The target is endoribonuclease YbeY from the Patescibacteria group: MISIEVMNLTKQKIAEKDVMLTIKKIIKKLRQKKGFSFLKTVDLSIAFIGEGEMKKINKKYRKINKPTDELSFLLSKTKTKLSGEILLCPTIINQKNYSLLTTHYSLKLNYLLAHAFLHLCGFDHKTNKQYKVMEKIAKKLY

The starting nanobody, numbered sequentially along its chain: QVQLQESGGGLVQAGGSLRLSCAASGSILVVYDVGWYRQAPGKQREFVAISEARSTRYAGSVKGRFTISRDNAKNTVYLQMNSLEPEDTAVYYCNVEKFSKDYWGQGTQVTVSA

All structures and binding outcomes described here were computed, not measured.

## Variant 1: Ser27 and Asp33

Two CDR1 swaps came together, Ser27 to Asp and Asp33 to Gln. Ser27 had hydrogen-bonded to the target's Glu5, and Asp33 had formed a salt bridge with its Lys60. The variant was a poorer predicted binder, with no reliable placement on the target. Asp27 might repel Glu5, and neutral Gln cannot form a salt bridge, but the effects could not be separated.

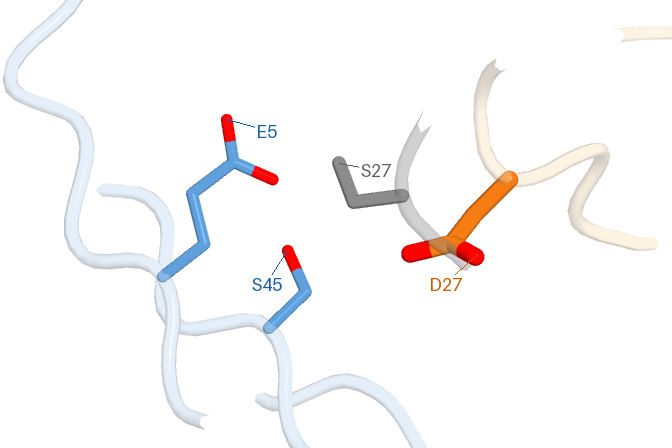
Ser27 to Asp, overlaid on the earlier pose near Glu5 and Ser45, with the old side chain gray, the new one orange and target residues blue. These views use one predicted model apiece and draw its polar contacts as dashes; the text goes by what most predictions agree on, which may be fewer bonds.

## Variant 2: Arg54

In CDR2, Arg54 to Leu replaced a side chain that hydrogen-bonded to the backbone of the target's Tyr61. The swap was predicted to be deleterious, and the binding geometry became uncertain. Leucine's side chain cannot donate that bond, which may explain the loss.

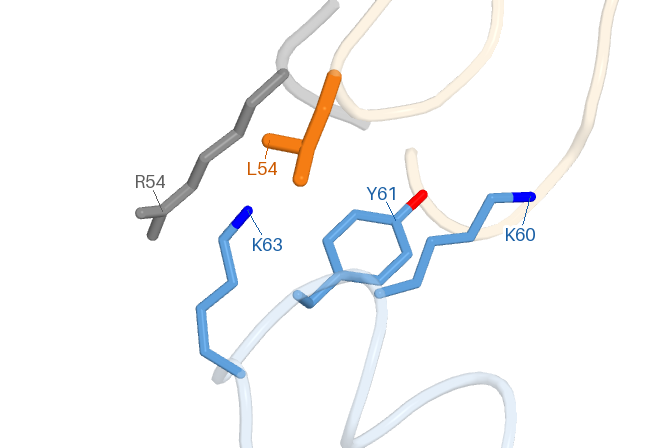
Arg54 to Leu, with the target's Lys60, Tyr61 and Lys63.

## Variant 3: Ile28 and Val30

Ile28 to Arg was paired with Val30 to Ile in CDR1. Ile28 had rested against the target's Asp43 and Leu75, and Val30 against Phe73, Leu75 and Glu85. The result was a predicted loss, without a trustworthy pose. Either a charge beside Leu75 or extra bulk at position 30 could have disturbed the fit.

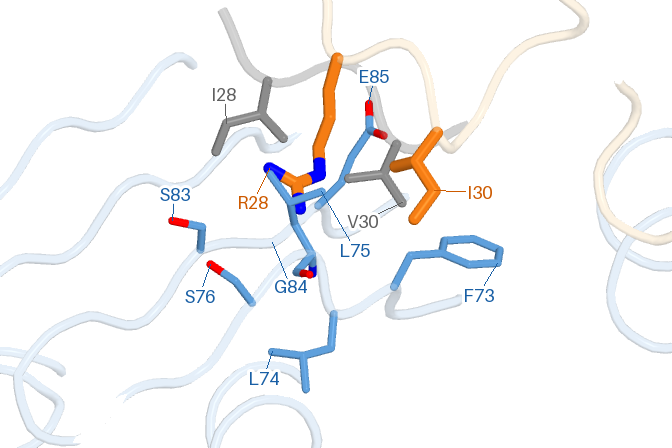
Ile28 to Arg and Val30 to Ile, overlaid on the earlier pose near the target's Phe73, Leu75 and Glu85.

## Variant 4: Ala53

Ala53 to Gly removed a CDR2 methyl group that lay against the target's Tyr61. This was predicted to stabilize the complex, and the variant became the running best. Gly53 only grazed Lys60 and Tyr61, and the binder's Val31 stopped packing against Glu85. The contacts did not explain the gain, though glycine may have let the loop settle more comfortably.

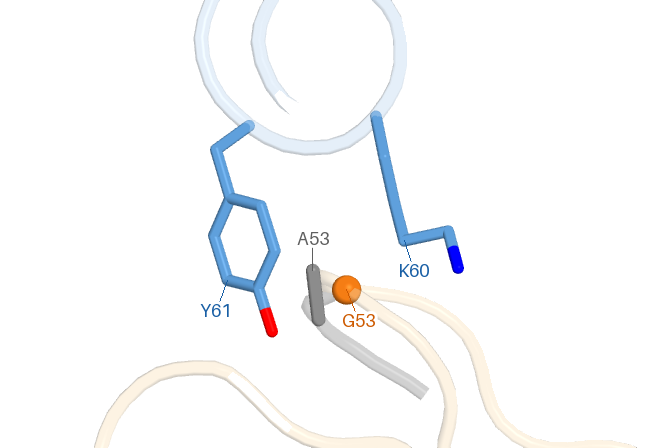
Ala53 to Gly, beside the target's Lys60 and Tyr61.

## Variant 5: Val30

Val30 to Arg changed the CDR1 residue nestled against the target's Phe73, Leu75 and Glu85. The variant was a far poorer predicted binder and could not be placed with confidence. Despite the nearby glutamate, a long, charged side chain probably suited the hydrophobic Phe73 and Leu75 surface badly.

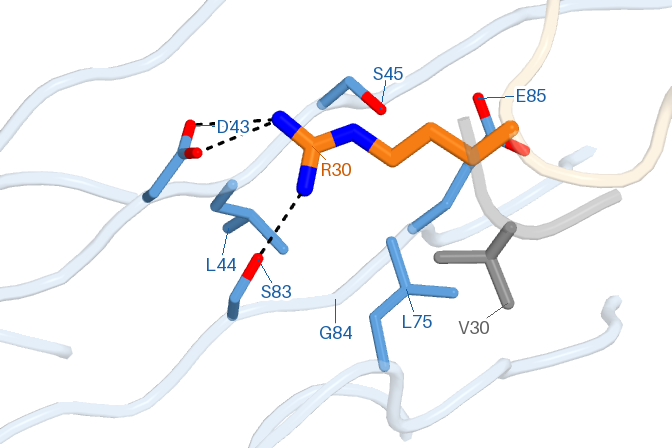
Val30 to Arg, with target residues including Asp43, Leu75 and Glu85.

## Variant 6: Leu29

Leu29 to Tyr altered a CDR1 residue that only brushed the target's Leu75. A large predicted gain made this the running best, with Gly53 retained.

Tyr29 hydrogen-bonded to Asp43 and packed against Asp43, Ser45, Gly84 and Glu85. Elsewhere in the binder, Val30 gained a backbone hydrogen bond to the target's Tyr61, and Val31 regained its packing on Glu85. In exchange, Ser27 lost its bond to Glu5, Ile28 came off Asp43, and Val30 stopped packing on Glu85. The ring likely covered an underused patch of the target's strands while its hydroxyl suited the polar surroundings.

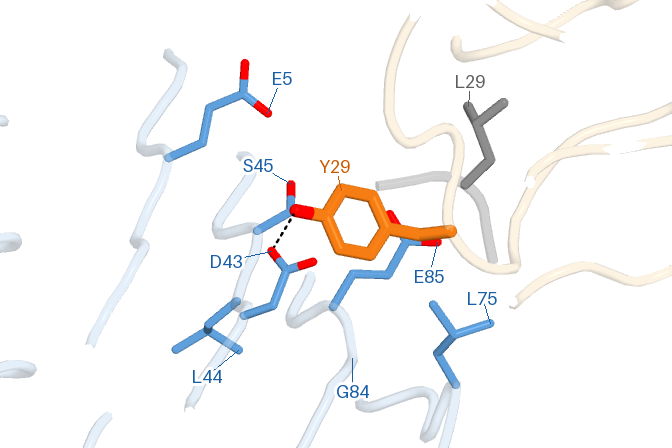
Leu29 to Tyr, with target residues including Asp43, Ser45, Gly84 and Glu85.

## Variant 7: Ser27 and Val31

Ser27 to Pro accompanied Val31 to Ile in CDR1. Ser27 now made only glancing contact with the target's Asp43. Val31 sat among Ile57, Tyr61, Phe73, Glu85 and Leu87, with a backbone hydrogen bond to Glu85. Together the swaps were predicted to destabilize the complex greatly.

Pro27 packed against Asp43, and Ile31 kept valine's neighbors but lost the backbone bond. The binder's Tyr29 left Asp43 for Leu75, Val30 picked up packing on Tyr61, and Lys98 switched its salt bridge from Glu85 to Glu5. Proline's rigidity or isoleucine's bulk could have displaced the loop.

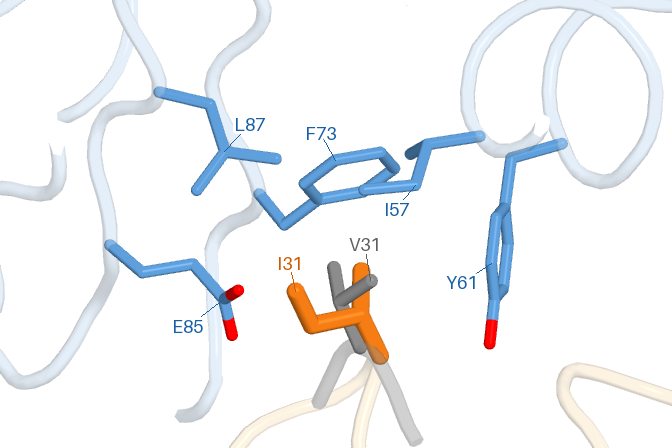
Val31 to Ile, among the target's Ile57, Tyr61, Phe73, Glu85 and Leu87.

## Variant 8: Val34 and Ser55

Val34 to Ala in CDR1 came with Ser55 to Asp in CDR2. Neither original residue touched the target consistently. The variant was a better predicted binder and became the running best, adding both swaps to Tyr29 and Gly53.

The new residues made no steady target contact either, leaving the gain unexplained. Ala34 might have adjusted the loop's support, or Asp55 might have complemented the positive charge around the target's Lys60, but neither was tested alone.

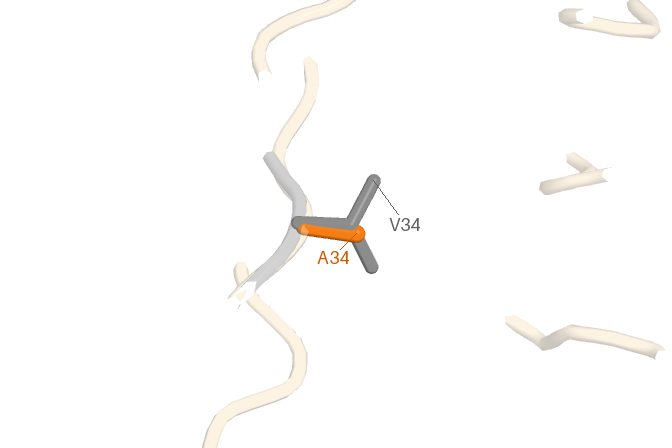
Val34 to Ala, with no target residue close enough to be drawn.

## Variant 9: Glu52

Glu52 to Ala shortened a CDR2 side chain that scarcely reached the target's Lys60. The swap was predicted to be neutral and was not kept. Ala52 made similarly marginal contact, suggesting that the glutamate's charge had contributed little.

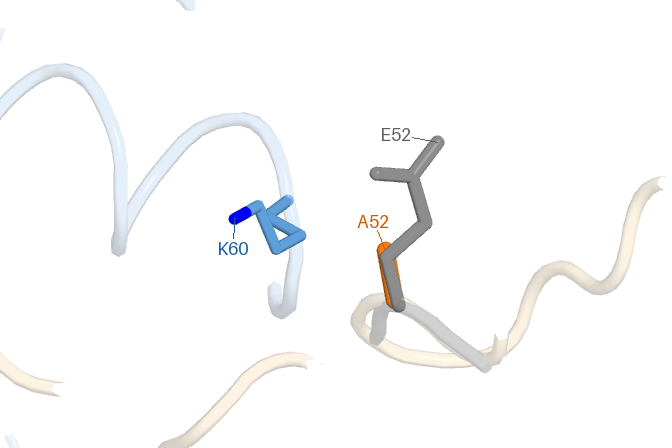
Glu52 to Ala, near the target's Lys60.

## Variant 10: Asp33

Asp33 to Gln, this time alone, replaced the CDR1 salt-bridge partner of the target's Lys60. The prediction was a loss against the running best. Gln33 made no lasting target contact, and the binder's Asp55 paired with Lys60 instead. That substitute bridge apparently did not make up for the original.

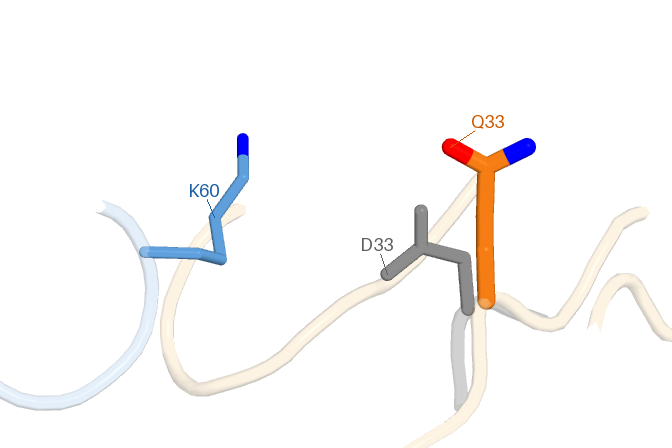
Asp33 to Gln, with the target's Lys60.

## Variant 11: Tyr29

Tyr29 to Leu restored the starting residue, removing the ring that hydrogen-bonded to the target's Asp43 and lay across Ser45, Gly84 and Glu85. The reversal was predicted to be deleterious. Leu29 packed only against Ser45 and Glu85. The binder's Ser27 recovered its bond to Glu5, while Val30 lost its backbone bond to Tyr61. Hydrophobic bulk alone seemed insufficient here.

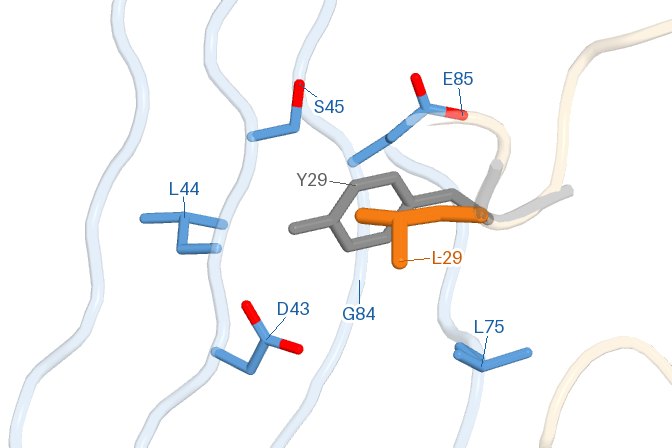
Tyr29 to Leu, with target residues including Asp43, Ser45 and Glu85.

## Variant 12: Tyr29

Tyr29 to Asn put a small polar residue where the ring had spanned the target's Asp43, Ser45, Gly84 and Glu85. This gave a poorer predicted binder. Asn29 hydrogen-bonded to the Gly84 backbone and packed against Gly84 and Glu85, but no longer engaged Asp43 or Ser45. It was probably too short to cover the patch.

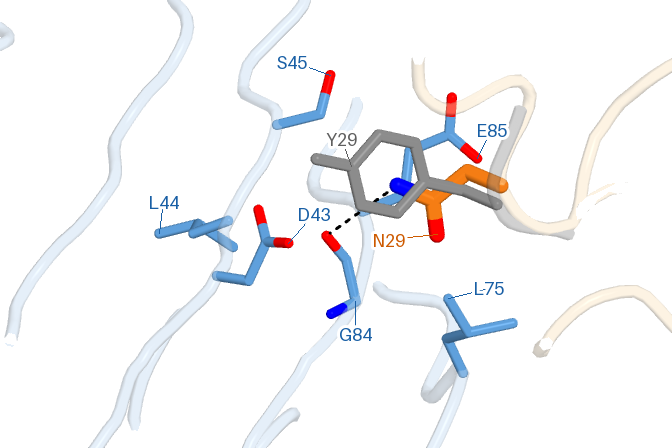
Tyr29 to Asn, with target residues including Asp43, Gly84 and Glu85.

## Variant 13: Lys98

In CDR3, Lys98 to Thr replaced a residue salt-bridged to the target's Glu85. A large predicted loss followed, and no dependable pose emerged. Threonine has neither the charge nor the reach of lysine, so the missing bridge was the likely cause.

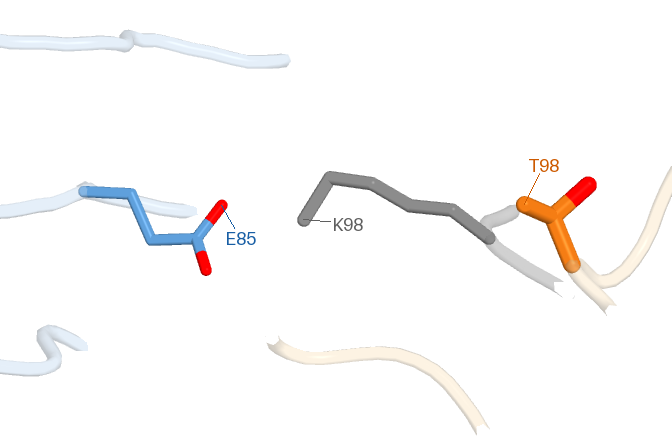
Lys98 to Thr, overlaid on the earlier pose beside the target's Glu85.

## Variant 14: Tyr29 and Val30

Tyr29 to Lys was combined with Val30 to Ile. Tyr29 had bonded to the target's Asp43 and covered the adjoining patch. Val30 had packed against Phe73 and Leu75, with backbone hydrogen bonds to Tyr61 and Glu85. The pair was predicted to destabilize the complex.

Lys29 formed a salt bridge with Asp43 and packed against Asp43, Ser45 and Glu85, but not Gly84. Ile30 added contact with Leu74 and lost the backbone bond to Tyr61. The flexible lysine may have replaced the ring poorly, or isoleucine may have shifted the backbone.

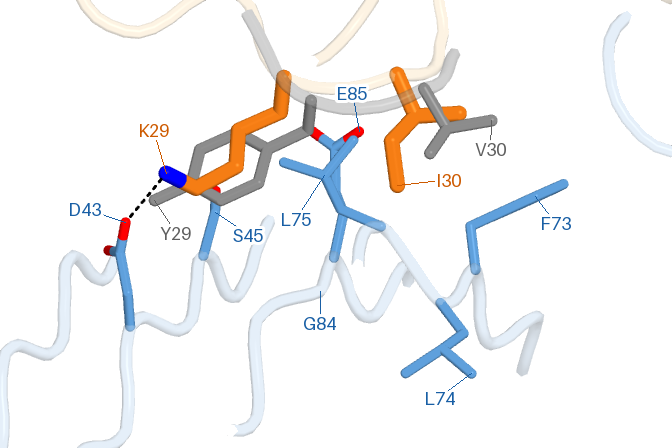
Tyr29 to Lys and Val30 to Ile, with target residues including Asp43, Phe73, Leu74, Leu75 and Glu85.

## Variant 15: Tyr29 and Lys98

Tyr29 to Leu was joined by Lys98 to Arg. The tyrosine had engaged the patch around the target's Asp43, and the lysine had paired with Glu85. This variant was a much poorer predicted binder.

Arg98 kept the salt bridge and added a hydrogen bond to Ser45, while Leu29 only skimmed Leu75. The binder's Ser27 bonded to Glu5, and Ile28 packed against Asp43 and Leu44. However, Val30 lost its backbone bonds to Tyr61 and Glu85, and Val31 its packing on Glu85. Leu29 alone had cost less, so arginine probably added to the loss in this background, perhaps by crowding CDR1.

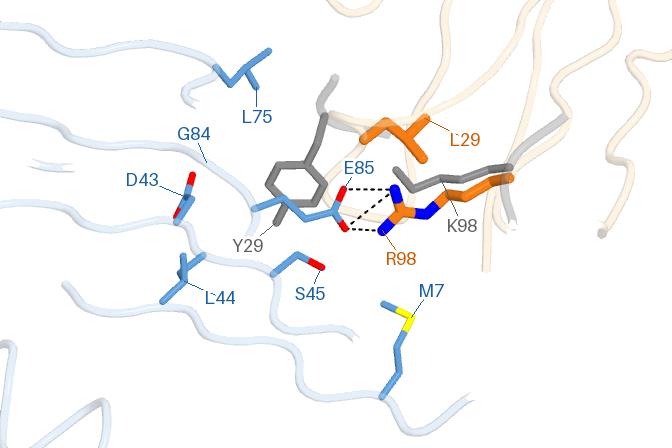
Tyr29 to Leu and Lys98 to Arg, with target residues including Ser45, Leu75 and Glu85.

## The best design and what the target favors

Variant 8 was the best overall and a far better predicted binder than the start. It carried Leu29 to Tyr, Val34 to Ala, Ala53 to Gly and Ser55 to Asp.

Its sequence: QVQLQESGGGLVQAGGSLRLSCAASGSIYVVYDAGWYRQAPGKQREFVAISEGRDTRYAGSVKGRFTISRDNAKNTVYLQMNSLEPEDTAVYYCNVEKFSKDYWGQGTQVTVSA

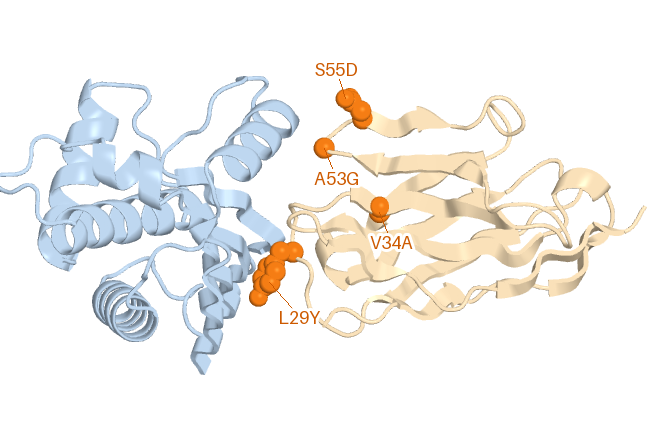
The whole final complex, with the target pale blue, the binder pale orange and side chains that differ from the start as orange spheres.

CDR1 and CDR3 carried the confidently modelled interface. At binder position 29, the predictions favored tyrosine, which could both cover the target's strand surface and hydrogen-bond to Asp43. Leu and Asn did worse, as did Lys alongside Ile30. Compact valines suited positions 30 and 31, packing against the hydrophobic surface around Phe73 while the loop's backbone bonded to Tyr61 and Glu85. Arg30 was strongly disfavored. Isoleucine at either position appeared only in losing pairs, so its own effect remained uncertain.

The predictions also favored keeping the binder's Asp33 opposite Lys60 and its Lys98 opposite Glu85, and avoiding neutral replacements for either. Arg98 appeared to be a poor substitute, though it was tried only with Leu29. Two CDR3 residues were never varied: Phe99 packed against the target's Leu9, Ala47, Ile49, Ile57 and Leu87, and Ser100 hydrogen-bonded to Glu53.

In CDR2, glycine was preferred at position 53, and position 52 tolerated alanine. Arg54 outperformed leucine in the starting design, although it ended up near the like charge of the target's Arg62. Ala34 and Asp55 were supported only as a pair. Overall, the predictions favored preserving CDR1's backbone bonds and the salt bridges to Lys60 and Glu85, since new contacts did not compensate when these were disturbed.